The surface this binder covers, on a chromo domain-containing protein from Fusarium, is made up of neighbouring β-strands, nearby loops and one side of a helix. The binder is a 119-residue nanobody with three variable loops, CDR1 to CDR3, and its residues are numbered sequentially rather than by an antibody scheme. All structures and outcomes here are computed predictions, unverified by experiment.

Target sequence: MPNDDIVSQTITQKARDVSPASKEGVEWKIIDHKTETRDNVEIITVEPTVQGPYVLLRVEFKKPDSRHTLVHWFTERDIHLKNEQKLLSYWEKQGGRQRAVELPSDVVHLLRITRERVVKRDLGYGTKQYLVQFVGSPASQSEWWWASTVKETYIELYEEWVARARASN

Starting nanobody: QVQLQESGGGLVQAGGSLRLSCAASGFTFSNIPSGWYRQAPGKEREFVAWIGGLGATDYADSVKGRFTISRDNAKNTVYLQMNSLKPEDTAVYYCARQKGFSASAGLYWGQGTQVTVSS

Co-folded model of the target and the binder:
């Protein structure tokens, strides 16, 4: 493998196999961000497909026994899953996520499903809903979404939730 | 402000077909989940069909294989094609559209259109 490929694979492998937050002795921080569109960049992640514009975070890694620093772009979702507190603190320092990032108001990205409910409405038919947490937002800003919407847009999250529910029965 | 108007209801013989339409004003149907519900006399309103913003569909068991929901974004309209109609399908049919992506926002409702299937 060329040297550039080896460095890229090493960063990617460590990020995927052992997150910066989970690897003891590895210091890392978010140093920059940008908004990306579906037309500009191939997504380099195993997470569910991102729909519409999304946020990338530039992360700096520093190994304890090395003077070398490594820098790589990750999706906001990957960083949120790895260390929510660090992500939310970064946005706070930027003056708030909404102000720091320009995303269309109709573009949302789901982080995870945390609860489900069946709500009886004037319809006479119970409607299943999921409590969803958004990428870049704290759990306190979670919303109840229609289960069919989550299934259509975030099929992998839906499938993970359904599999978890079957295992708990 | 946001208005939903159903049309296409009427009287039809058992085994016949009808196509219901739901036209919207004040917004587009693009990427907005929408559906059909019905209410027969003396019964609770029940789910019939649902179409997601990206076109995924869902149906009540009682209508699967007979009814088809679709959307035409250019005409800002959602359709319900009803085939092989039965007297049990007699009801007022209501169009519904999600107010937003959040379930907490609720639904917009149409005024309903009567479908009567004679035996």

Each variant carries one replacement in the nanobody and is compared with the baseline, the best design up to that point.

Ser104→Asp changes CDR3 of the starting design, which has no reliable pose from which to read the serine's contacts. Predicted binding is greatly improved relative to the start. The aspartate forms a salt bridge with target Arg117, and this pairing of opposite charges probably anchors the loop against the strands. The variant becomes the baseline.

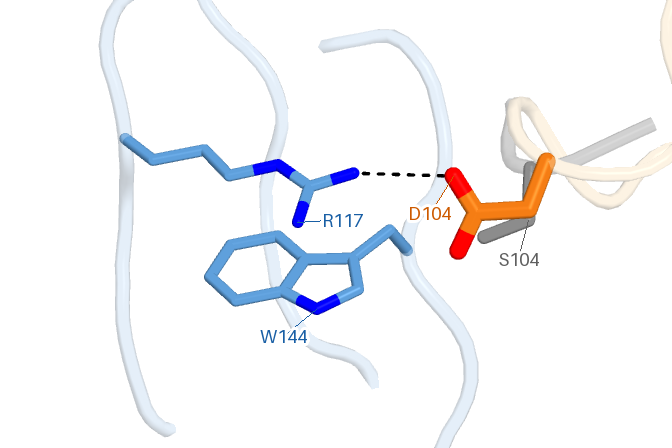
Ser104→Asp beside target Arg117 and Trp144, with the old side chain in gray, the new one in orange and target residues in blue. The close-ups each come from a single predicted structure, whose polar contacts are dashed; only those that persist from model to model count as bonds in the text.

Asp104→Thr exchanges that partner of target Arg117 for a neutral, branched side chain. Predicted binding deteriorates. Threonine rests against target Trp144, and binder Tyr37 gains a hydrogen bond to the backbone of target Gly124, but these apparently cannot make up for the salt bridge. Asp104 stays.

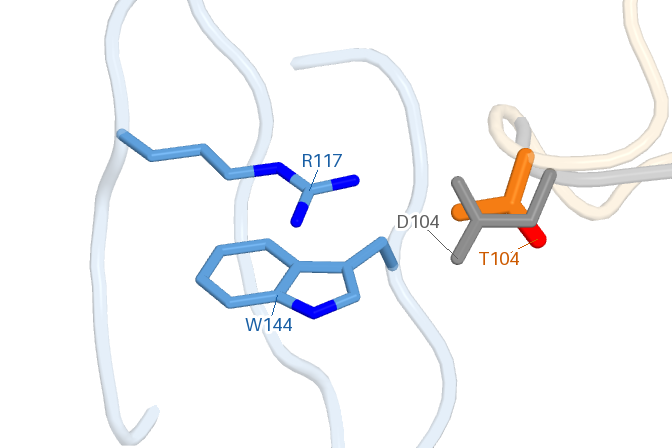
Asp104→Thr with target Arg117 and Trp144.

Trp50→Thr, in CDR2, removes a large ring that hydrogen-bonds to target Tyr125 and lies against both it and Ser148. In the model, this appears to improve binding. Threonine contacts target Gly124 and Tyr125 and hydrogen-bonds to the Gly124 backbone, suggesting that a short polar side chain fits this loop more closely. Thr50 joins Asp104 in the baseline.

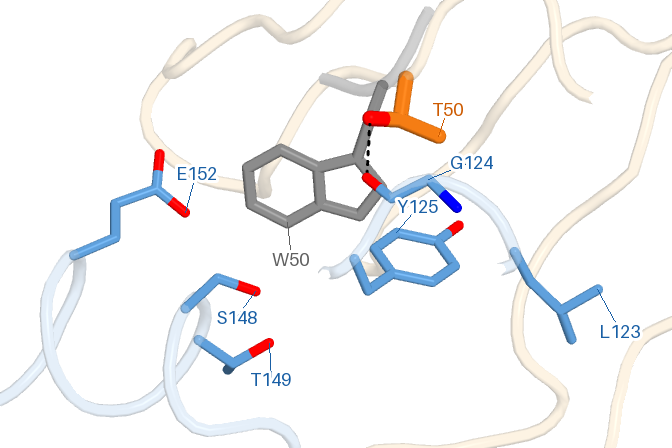
Trp50→Thr among target residues including Gly124, Tyr125 and Ser148.

Ser102→Phe enlarges a CDR3 residue that sits against target Glu143. Predicted binding is greatly weakened relative to the baseline. The nanobody no longer settles into a dependable pose, perhaps because the ring has no room between CDR3 and the target's strands. Ser102 is kept.

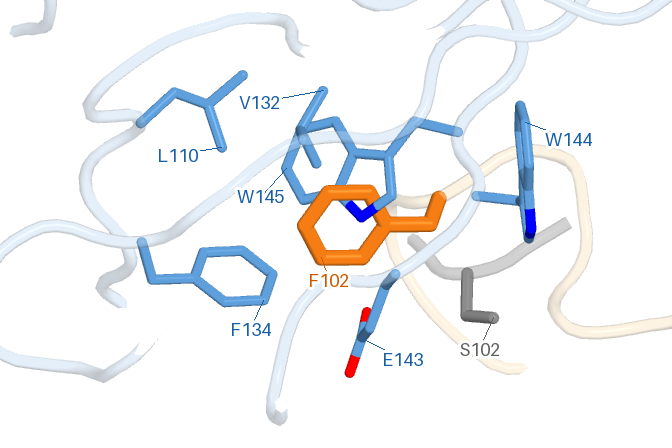
Ser102→Phe laid onto the earlier design's pose, near target Phe134, Glu143, Trp144 and Trp145.

Leu54→Phe alters a CDR2 residue that touches Glu152 and Thr153 on the target helix and hydrogen-bonds to Glu152 through its backbone. Modelled binding falls below the baseline. Phenylalanine preserves the Glu152 interactions but loses Thr153, so a flat ring may follow the helix less well than branched leucine, which stays.

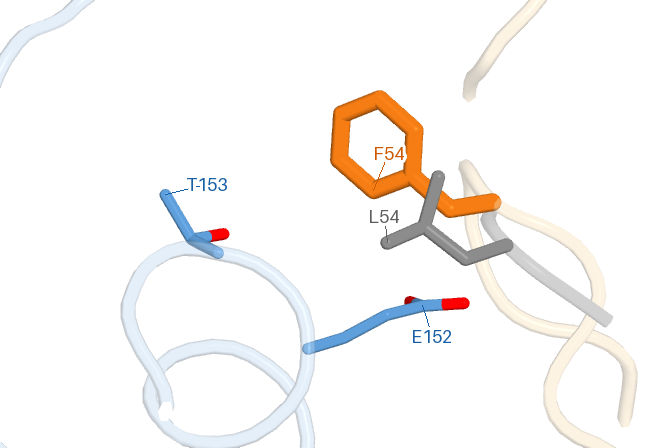
Leu54→Phe beside target Glu152 and Thr153.

Ser102→Thr adds a methyl group to the serine lying against target Glu143. This appears to impair binding severely in the model, and again no trustworthy pose emerges. Since a small addition fails as a large one does, the position probably has very little spare room. The baseline keeps serine.

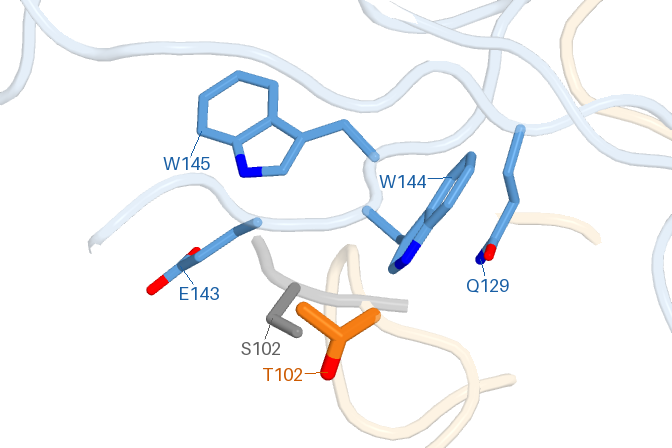
Ser102→Thr with target Gln129, Glu143, Trp144 and Trp145.

Phe29→His changes a CDR1 residue that has no consistent contact with the target. The prediction is for much weaker binding. Histidine only grazes target Asp106, while binder Thr50 loses its hydrogen bond to target Gly124. Phenylalanine may support the shape of the binding loops from within, though the contacts alone do not establish this. Phe29 remains.

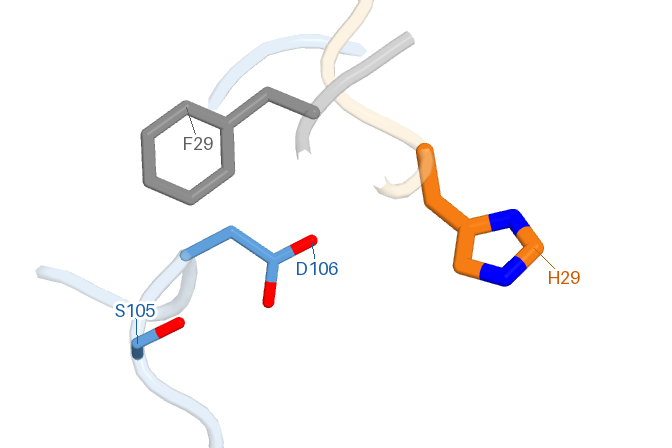
Phe29→His near target Ser105 and Asp106.

Asp58→Glu lengthens a CDR2 side chain that just brushes target Gly124. Predicted binding holds about steady. Glutamate makes the same marginal contact, which may be why the extra length matters little. Elsewhere, binder Glu44 gains a salt bridge with target Arg121 and binder Phe101 meets target Val108, without evident net benefit. The baseline retains Asp58.

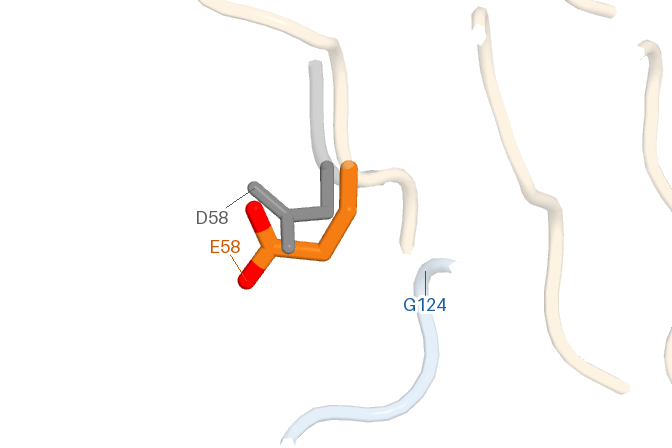
Asp58→Glu beside target Gly124.

Leu107→Trp puts a large ring in CDR3 where leucine lightly touches target Leu123. The replacement appears to harm modelled binding badly. Tryptophan lies across target Leu123, Gly124 and Tyr125, but the hydrogen bond from binder Thr50 to Gly124 disappears. The added bulk probably disturbs the seating of this target loop, so more contact need not mean a better fit. Leu107 stays.

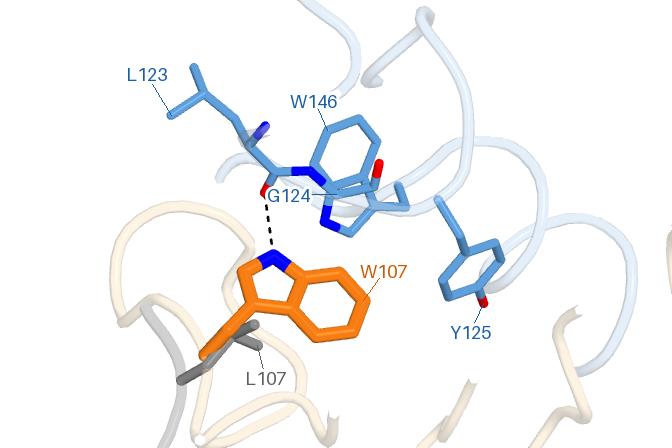
Leu107→Trp with target Leu123, Gly124, Tyr125 and Trp146.

Gly35→Ser adds a side chain at a CDR1 position in faint contact with target Tyr125. Computed binding is far weaker than the baseline's. Serine hydrogen-bonds to Tyr125, but binder Thr50 loses its packing against that tyrosine. Glycine may leave the space the ring needs to sit properly, and it is retained.

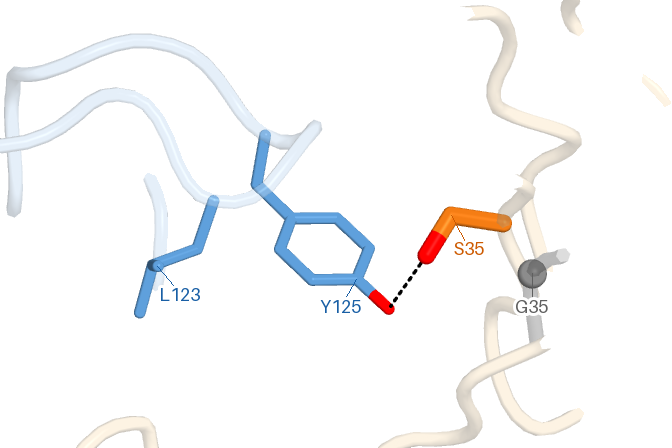
Gly35→Ser near target Leu123 and Tyr125.

Gly53→Pro replaces a flexible CDR2 residue whose backbone hydrogen-bonds to target Glu152. Predicted binding improves over the baseline. Proline, which has no backbone NH, gives up that bond and instead nestles against Thr149 and Thr153 on the target helix. This packing, perhaps helped by a stiffer loop, seems to outweigh the loss. Pro53 is carried forward with Thr50 and Asp104.

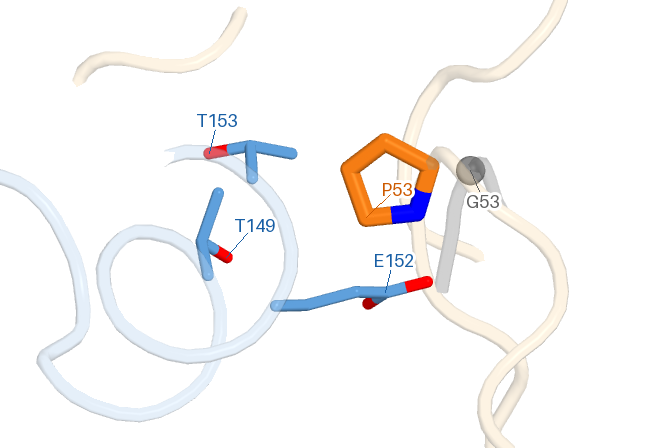
Gly53→Pro beside target Thr149, Glu152 and Thr153.

Asp58→Asn removes the charge from the residue skimming target Gly124. It appears to have essentially no effect on predicted binding. Asparagine hydrogen-bonds to the Gly124 backbone, but may simply be trading a bond with water for one with the target. Aspartate, glutamate and asparagine all serve about equally here, and Asp58 stays.

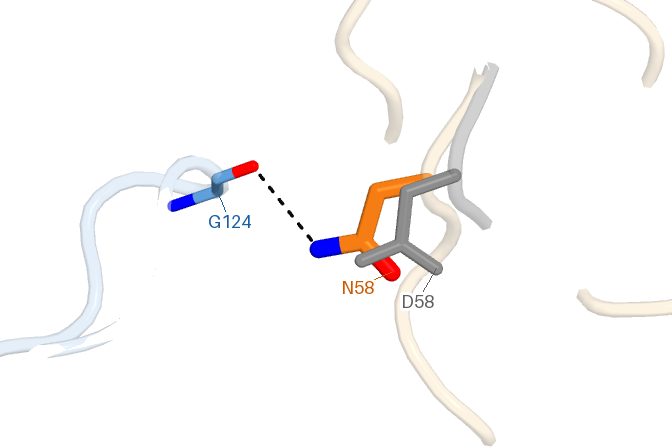
Asp58→Asn with target Gly124.

Ala103→Trp enlarges a CDR3 residue that contacts target Gln129, Trp145 and Trp146 and shares a backbone-to-backbone hydrogen bond with target Trp144. Predicted binding is sharply weakened, and the nanobody can no longer be placed with confidence. Backbone pairing holds the chains close together, probably leaving room for a methyl group but not an indole ring. Ala103 is kept.

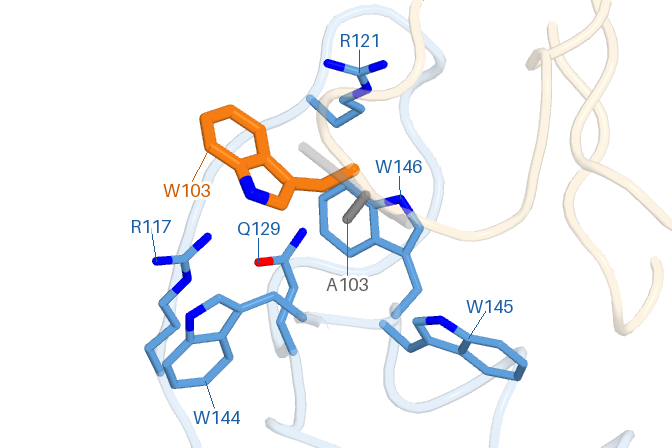
Ala103→Trp among target residues including Gln129, Trp144, Trp145 and Trp146.

Leu54→His puts a polar ring in place of the leucine touching target Glu152 and Thr153. Modelled binding declines against the baseline. Histidine keeps the backbone hydrogen bond and packing with Glu152 but loses Thr153, and binder Pro53 also trades Thr153 for Glu152. Both rings tried here give up Thr153, which suggests that leucine's value lies in spanning the two helix residues. Leu54 remains.

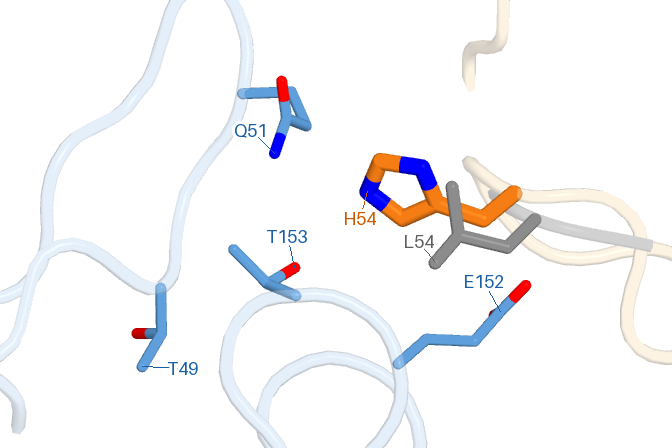
Leu54→His with target Thr49, Gln51, Glu152 and Thr153.

Thr50→Phe replaces the threonine that contacts target Gly124 and Tyr125 and hydrogen-bonds to the Gly124 backbone. In the model, it appears to impair binding greatly. Phenylalanine touches only Tyr125, and binder Pro53 loses contact with target Thr149. Like tryptophan here, it lacks the bond to Gly124, and its bulk may also shift CDR2. Thr50 stays.

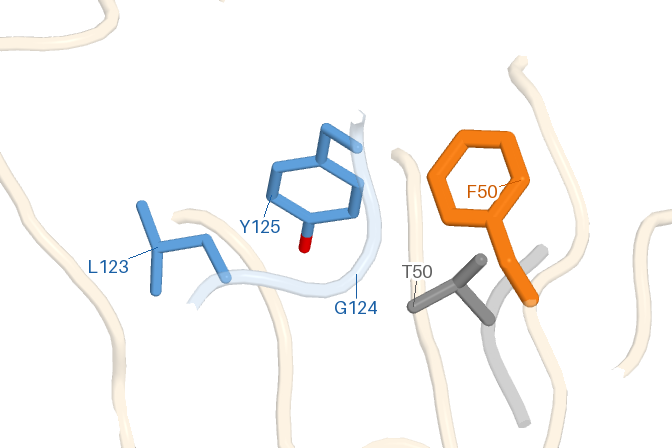
Thr50→Phe beside target Leu123, Gly124 and Tyr125.

The best design overall combines Trp50→Thr, Gly53→Pro and Ser104→Asp. It has a confidently modelled interface and is predicted to bind far better than the start.

Final nanobody: QVQLQESGGGLVQAGGSLRLSCAASGFTFSNIPSGWYRQAPGKEREFVATIGPLGATDYADSVKGRFTISRDNAKNTVYLQMNSLKPEDTAVYYCARQKGFSADAGLYWGQGTQVTVSS

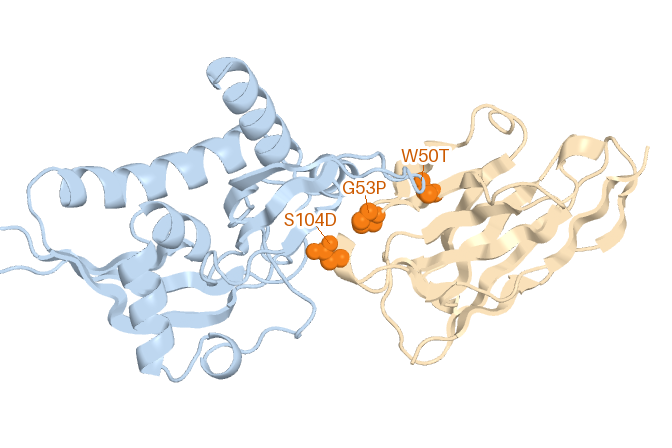
The whole final complex, with the target in pale blue, the binder in pale orange and the side chains that differ from the start as orange spheres.

The predictions favor a binder that fits the target's strands, loop and helix together. On the strands, they favor a negative charge at binder position 104, facing target Arg117, and the small Ser102 and Ala103, which seem to let CDR3 pair with the backbone of target Trp144. Binder Phe101 adds packing against target Trp145.

At the target's Leu123–Tyr125 loop, they favor a short hydrogen-bonding side chain at binder position 50 and glycine at 35, with binder Pro33, Tyr37, Phe47 and Gln98 supplying the surrounding contacts. On the helix, they favor the aliphatic Pro53 and Leu54 against target Thr153, while the backbone of binder residues 54 to 56 hydrogen-bonds to target Glu152.

Binder position 58 tolerates the similar polar residues tried, whereas Phe29, which meets target Asp106 in the final design, is best retained. The predictions disfavor extra bulk at binder positions 35, 102, 103 and 107, aromatic rings at 50 and 54, and new contacts that come at the expense of Thr50's hold on the target loop.